The target was 2-amino-4-hydroxy-6-hydroxymethyldihydropteridine pyrophosphokinase, a folate biosynthesis enzyme from Dysgonomonas.

Target sequence: MNKILLSIGTNENREASLVLCHQLLNNLFEEIHYSETSITKPYGVKYHNDFLNQLAIAYTEQDKEDIHAALKELEKKMGRKASDKESGIVVIDIDIVIWNQEIIKATDIERTYIKDLLPTLDIQLLS

The binder was a 119-residue nanobody, numbered here sequentially and not by an antibody scheme.

Starting sequence: QVQLQESGGGLVQAGGSLRLSCAASGITSSLFVMAWYRQTPGKQRERIAIIDSSGKTDYVDSVKGRFTISRDDAKNTMYLQMNSLIPEDTAVYYCNLYRAQNLLFSEFWGRGTQVTVSS

Here is the predicted structure of the unmutated complex.
């Protein structure tokens, strides 16, 4: 059983996108738990809208490569397009931050929203 | 507990090179991320290079192409090779280690080493 920390972000139809994302993630993982949300300003001038961010703890017996592929497919199902990058639109962005004890997104781990949201997860799930 | 010790700092002429080392003790696995930060007086501490447990690296633009971060997991030691140094590189350089255990994050800092680049 693998224990995963996920980071979820959206700057397009944020609340509706997050609701749909939860429905799809709940089908992908037998057990998943969500943090509170936070709003952050976009980095640089490329993005026009503030981001809605959330963390999740998920459990799976699948390997990292399979989950990565499933998350990319989920993003496509939600309408994420290659052209969105040029427009500054992020319908949904789901990253694996930690896989068991391995830090996958090392450059993102120090971001303020991760530090702010991590304590809002159930402490028993963190043990 | 985890302790970090930097070495290799000092005075160097512009255009010169230095190699910084950071030895970690109290470590039981290699599943940690290490980074180099630097700080000049009156400015915020800046992460300049990072290396994850798989050896993947990233750099800020101001050092890219001149600095190289590496790690030796057998010795639990991280290095920063600093080439083509310029006076703007003058700073205290800090070693940073970050790890996750049961999704709980722990961050550790070294005491820092001074690098001074004279013109």
């Amino acid at each position: 059983m693998n224990k995963i920390l996920l980071s979820i972000g959206t700057n397009e139809n944020r609340e509706a996108s997050l609701v749909l994302c939860h429905q799809l993630l709940n089908n992908l993982f037998e057990e998943i738990h969500y943090s509170e949300t936070s709003i952050t300003k976009p980095y640089g001038v490329k993005y026009h809208n503030d981001f809605l961010n959330q963390l999740a703890i998920a459990y799976t017996e699948q390997d990292k490569e399979d989950i990565h592929a499933a998350l990319k497919e989920l993003e496509k199902k939600m309408g994420r397009k290659a052209s969105d990058k040029e427009s500054g639109i992020v319908v949904i962005d789901i990253d694996i931050v930690i896989w068991n004890q391995e830090i996958i997104k090392a450059t993102d781990i120090e971001r303020t929203y991760i530090k702010d949201l991590l304590p809002t997860l159930d402490i028993q799930l963190l043990s | 507990q985890v302790q970090l010790q930097e070495s290799g700092g000092g005075l160097v002429q512009a255009g010169g090179s230095l190699r910084l080392s950071c030895a970690a003790s109290g470590i039981t696995s290699s599943l940690f991320v290490m980074a180099w930060y630097r700080q000049t007086p009156g400015k915020q501490r800046e992460r300049i290079a990072i290396i994850d447990s798989s050896g993947k690296t990233d750099y800020v633009d101001s050092v890219k192409g001149r600095f190289t971060i590496s790690r030796d997991d057998a010795k639990n030691t991280m290095y920063l090779q600093m080439n083509s140094l310029i006076p703007e590189d003058t700073a205290v350089y800090y070693c940073n280690l970050y790890r996750a255990q049961n999704l709980l994050f722990s961050e550790f800092w070294g005491r820092g080493t001074q690098v001074t680049v004279s013109s």

The site combined strand residues of the target, including Leu5, Ile57 and Ile98, with helical residues such as Ala106, Ile109 and Leu126. Loops added Ile103 and the acidic Glu102 and Glu110 to this largely hydrophobic surface. All structures and binding effects described here were computed, and none was tested experimentally. Each design was built from, and compared with, the best one so far, called the template.

## Design 1: Leu104Val

Leu104Val, in the binder's CDR3 loop, decreased predicted affinity. Leucine had rested against target Leu126, which the shorter valine hardly reached. Lost packing may have contributed, as may valine's branching next to the backbone. The starting sequence remained the template.

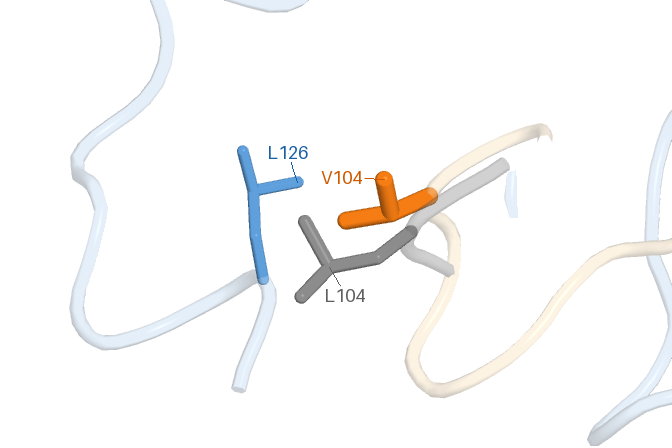
Leu104Val beside target Leu126, with the old side chain gray, the new one orange and the target blue. Throughout, dashed lines are the polar contacts of just the one model drawn; the text goes by what most predictions agree on, which may be fewer bonds.

## Design 2: Phe105Leu

With Phe105Leu in CDR3, the modelled interaction got stronger. Phenylalanine had contacted target Ile98, Ile109, Ile114 and Leu118. Leucine kept the first two, gave up the others and reached target Ile103. A flexible aliphatic side chain may have fitted among these isoleucines better than a rigid ring. This design became the template.

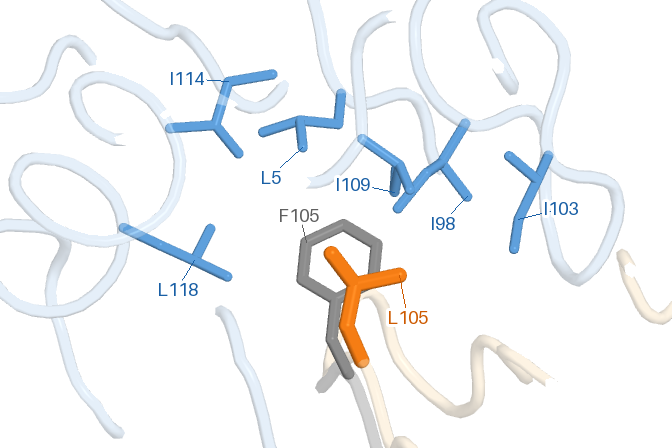
Phe105Leu among target Ile98, Ile103, Ile109, Ile114 and Leu118.

## Design 3: Leu103Ile

The CDR3 change Leu103Ile was predicted to be neutral. Both isomers lay against target Lys3, Ile4, Leu5, Ile57 and Ile98, suggesting that this strand surface accepted either shape. Binder Asn102 gained a hydrogen bond to the backbone of target Ser127, without evident benefit. The template was kept.

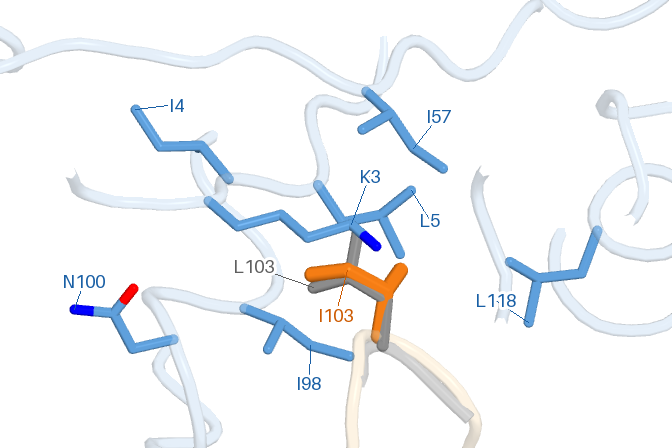
Leu103Ile with target Lys3, Ile4, Leu5, Ile57 and Ile98.

## Design 4: Leu104Asn

Leu104Asn left computed binding about the same and was not adopted. Like valine, asparagine lost most of leucine's contact with target Leu126, yet it carried no similar penalty. That contact alone therefore could not explain the valine result.

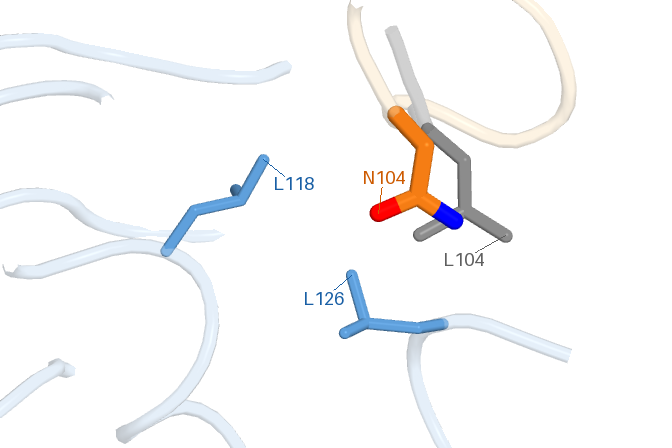
Leu104Asn near target Leu118 and Leu126.

## Design 5: Tyr98Arg, Ala100Leu, Asn102Ile

Together, Tyr98Arg, Ala100Leu and Asn102Ile in CDR3 sharply decreased predicted affinity and were discarded. In the template, Tyr98 had contacted target Ile109, Ala100 had sat against target Ile98 and Ile103, and Asn102 had met target Leu126 and Ser127. The variant could not be placed reliably, so its contacts were unknown. A charge beside hydrophobic residues or crowding at the alanine site were plausible causes, but no change was isolated.

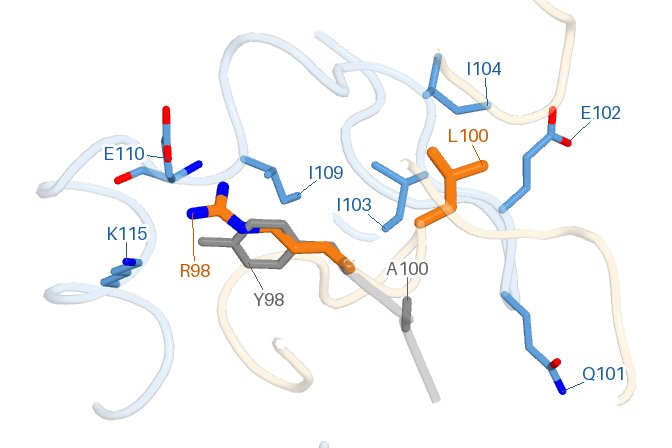
Ala100Leu and Tyr98Arg, overlaid on the template's pose, near target Ile103, Ile109 and Glu110.

## Design 6: Ser54Arg, Tyr98Trp

Pairing Ser54Arg in CDR2 with Tyr98Trp in CDR3 made computed binding go up. Serine had made no lasting contact, whereas arginine reached target Glu102, although it also approached the like-charged target Lys64. Tryptophan preserved tyrosine's packing against target Ile109 and extended it to Glu110. Either the longer basic side chain or the broader ring could have supplied the gain, and both entered the template.

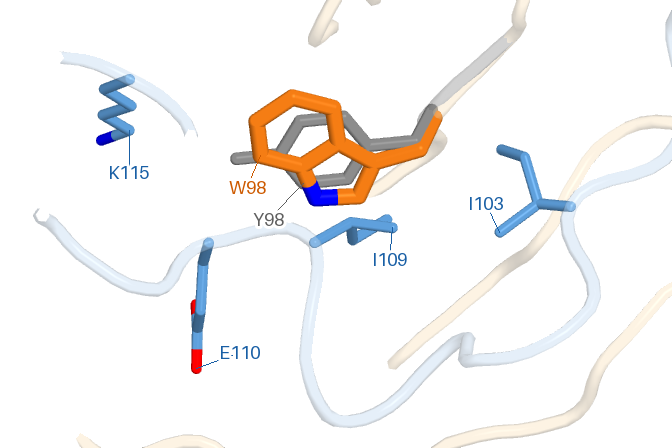
Tyr98Trp with target Ile103, Ile109, Glu110 and Lys115.

## Design 7: Val33Tyr, Leu103Phe, Leu104Ser

Combining Val33Tyr in CDR1 with Leu103Phe and Leu104Ser made the modelled interaction far weaker. Binder Val33 had lain against target Ile103 and Ala106, Leu103 against the target's strands, and Leu104 against target Leu126. No dependable arrangement emerged for the variant. The aromatic rings may have been too bulky for sites that held smaller side chains, though the three effects could not be separated. The template stood.

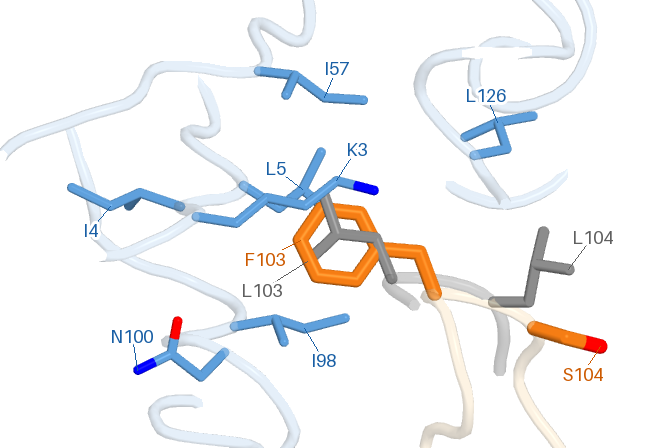
Leu103Phe and Leu104Ser near target Leu5, Ile57, Ile98 and Leu126.

## Design 8: Leu103Ile

On the updated template, Leu103Ile again had no clear effect on predicted affinity. Isoleucine lost leucine's contact with target Ile4 but retained Lys3, Leu5, Ile57 and Ile98, while binder Trp98 picked up target Lys115. These small shifts seemed to matter little overall, and leucine stayed.

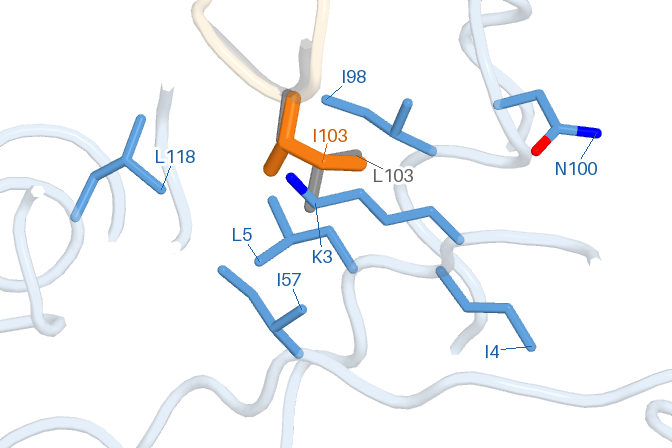
Leu103Ile beside target Lys3, Ile4, Leu5, Ile57 and Ile98.

## Design 9: Leu104Gln

The Leu104Gln design roughly matched the template in silico and did not replace it. Glutamine packed against target Leu126 as leucine had, probably through its methylene groups. As with asparagine, the result suggested that this position did not require a hydrophobic residue.

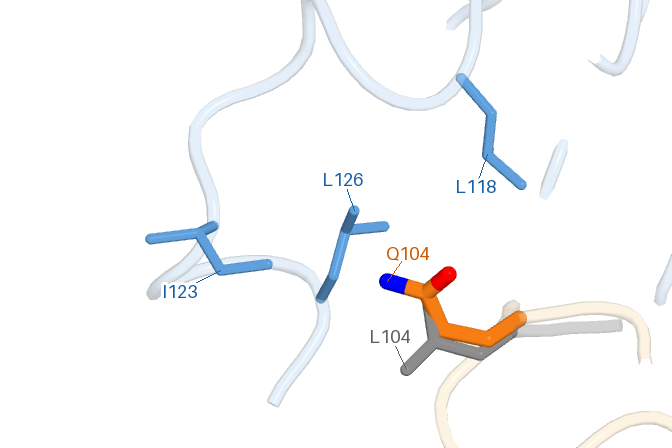
Leu104Gln near target Leu118, Ile123 and Leu126.

## Design 10: Trp98Tyr, Asn102Asp

Trp98Tyr with Asn102Asp was predicted to be deleterious. Tyrosine kept the contacts with target Ile109 and Glu110, and binder Arg47 gained packing against target Thr107 and Glu110. However, Asn102 had hydrogen-bonded to target Lys3 and the backbone of Leu126 and Ser127, whereas aspartate only grazed Lys3 and Leu126. Aspartate lacks the amide's hydrogen-bond donor, which may explain the loss, although the smaller ring at position 98 could also have contributed. Neither change was kept.

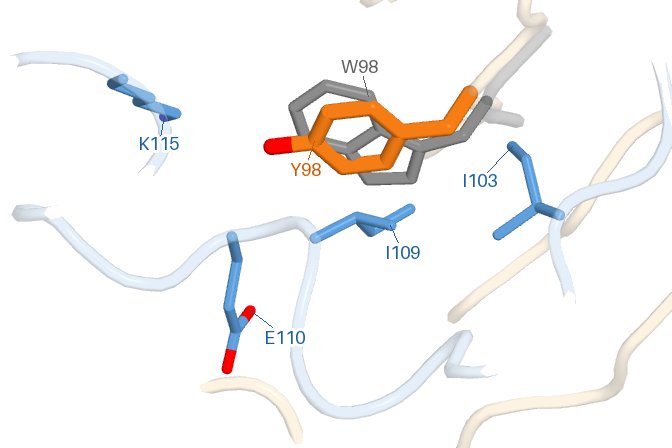
Trp98Tyr with target Ile103, Ile109, Glu110 and Lys115.

## Design 11: Arg99Ile

After Arg99Ile in CDR3, computed binding was essentially unchanged. Both side chains merely brushed target Ile103, so exchanging a charge for a hydrophobic group probably altered little at the interface. The template retained arginine.

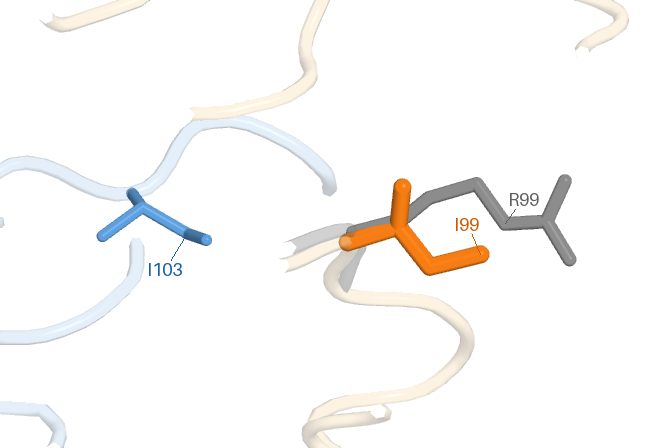
Arg99Ile near target Ile103.

## Design 12: Leu103Ile, Leu104Gln, Glu107Gln

A design carrying Leu103Ile, Leu104Gln and Glu107Gln, all in CDR3, outperformed the template in silico and replaced it. Isoleucine kept the strand contacts and added target Leu126. Gln104 maintained the packing against that same leucine and formed a hydrogen bond to its backbone. Binder Glu107 had lacked a stable partner, while Gln107 lightly touched target Glu110.

The first two changes had each been neutral alone. The gain may therefore have come from their cooperation, from removing a negative charge near target Glu110, or from both.

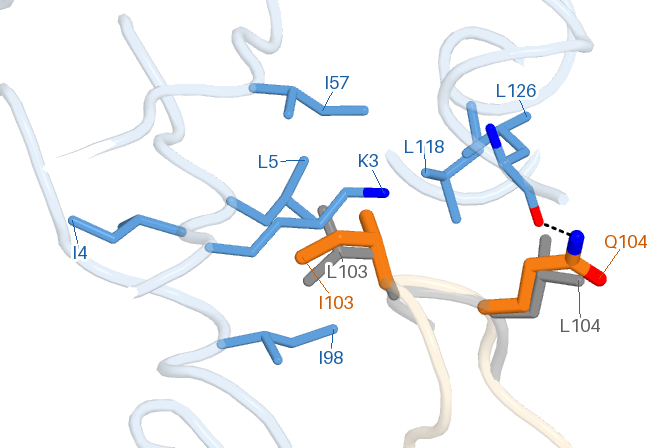
Leu103Ile and Leu104Gln with target Leu5, Ile57, Ile98 and Leu126.

## Design 13: Val33Asn, Asp52His, Trp98Arg

With Val33Asn, Asp52His and Trp98Arg, computed binding went down steeply. Val33 had packed against target Ile103 and Ala106, and Trp98 against target Ile109 and Glu110, while Asp52 in CDR2 had only skimmed target Ala106. The variant's position was too uncertain to assign contacts. Polar replacements may have disrupted hydrophobic packing. Arginine at position 98 had also appeared in Design 5, but never alone, so its role remained unproven. The template was retained.

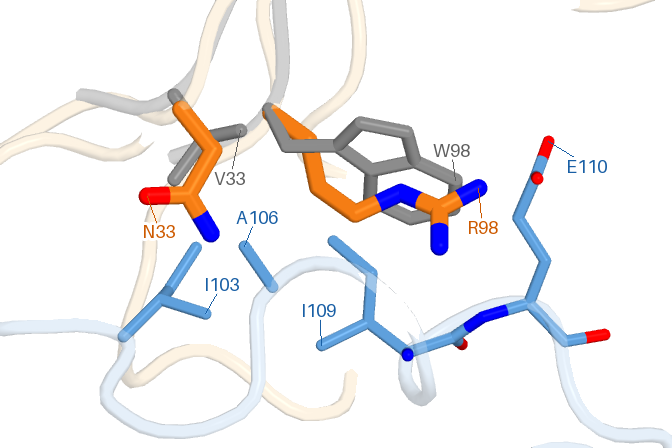
Trp98Arg and Val33Asn, overlaid on the template's pose, near target Ile103, Ala106, Ile109 and Glu110.

## Design 14: Ser30Asn, Gln104Lys

Ser30Asn in CDR1 and Gln104Lys were jointly predicted to be neutral and were not carried forward. Neither residue at position 30 engaged the target consistently. Lysine preserved the packing against target Leu126 but lost the backbone hydrogen bond, suggesting that this bond was dispensable.

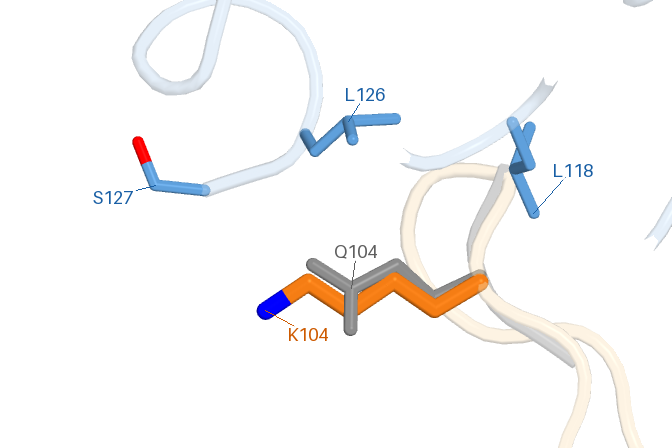
Gln104Lys near target Leu118, Leu126 and Ser127.

## Design 15: Leu105Val

Leu105Val weakened the modelled interaction. Leucine had spanned target Ile98, Ile103 and Ile109, but valine reached only Ile109. Taken with the phenylalanine result, this suggested that hydrophobicity was not enough, and that the side chain also needed a suitable length and shape. Leucine remained in the template.

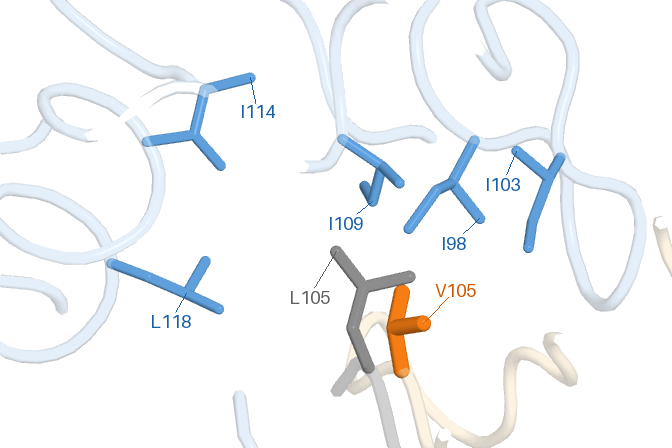
Leu105Val among target Ile98, Ile103, Ile109, Ile114 and Leu118.

## Design 16: Arg54Ser, Trp98Tyr, Ile103Leu

When Arg54Ser, Trp98Tyr and Ile103Leu restored three starting residues, predicted affinity decreased. Serine lost the salt bridge that Arg54 made with target Glu102 in this template, and leucine lost isoleucine's contact with target Leu126. Tyrosine kept its predecessor's packing and hydrogen-bonded to target Glu110, while binder Arg47 gained a hydrogen bond to the backbone of target Thr107. The new bonds apparently did not offset the losses, though no single change could be blamed. The template was kept.

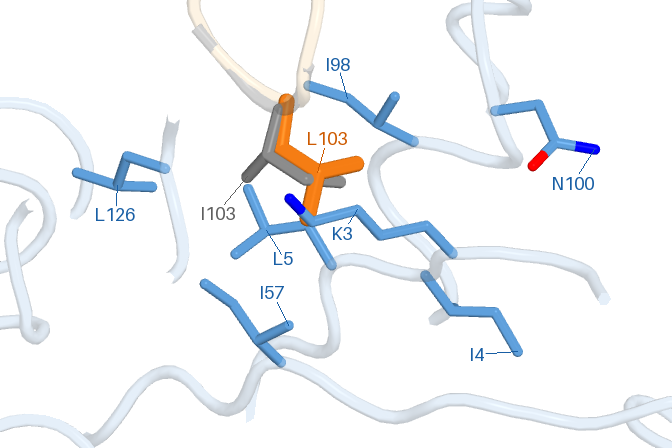
Binder Ile103Leu with target Lys3, Leu5, Ile57, Ile98 and Leu126.

## The final design and the target's preferences

Design 12 was the best overall, with predicted affinity far above that of the starting nanobody and a moderately confident modelled interface. It carried Ser54Arg, Tyr98Trp, Leu103Ile, Leu104Gln, Phe105Leu and Glu107Gln.

Final sequence: QVQLQESGGGLVQAGGSLRLSCAASGITSSLFVMAWYRQTPGKQRERIAIIDSRGKTDYVDSVKGRFTISRDDAKNTMYLQMNSLIPEDTAVYYCNLWRAQNIQLSQFWGRGTQVTVSS

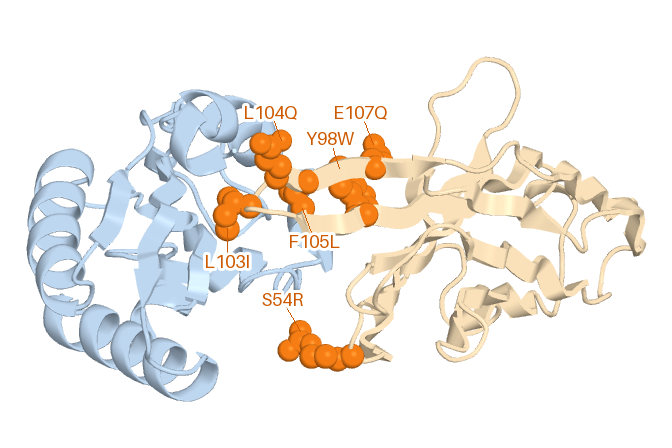
The final complex, with the target pale blue, the binder pale orange and side chains that differ from the start as orange spheres.

The predictions favored a closely fitted hydrophobic core built from CDR3. The clearest preference was for leucine at binder position 105, against target Ile98, Ile103 and Ile109. Position 103 accepted leucine or isoleucine against the strands. The best design also kept compact Val33 and Ala100 and placed tryptophan at position 98, although evidence for these came only from combined changes.

Around this core, the favored design paired binder Arg54 with target Glu102, and framework Tyr37 and Arg47, which were never varied, with target Glu110. Binder Asn102 hydrogen-bonded to target Lys3 and the target's C-terminal backbone, and binder position 107 was uncharged. Position 104 tolerated leucine, asparagine, glutamine or lysine, while the changes at 30 and 99 mattered little.

The predictions disfavored valine at binder position 104 or 105 and phenylalanine at 105. The largest predicted losses came from combinations that put bulkier, polar or charged side chains into the hydrophobic core.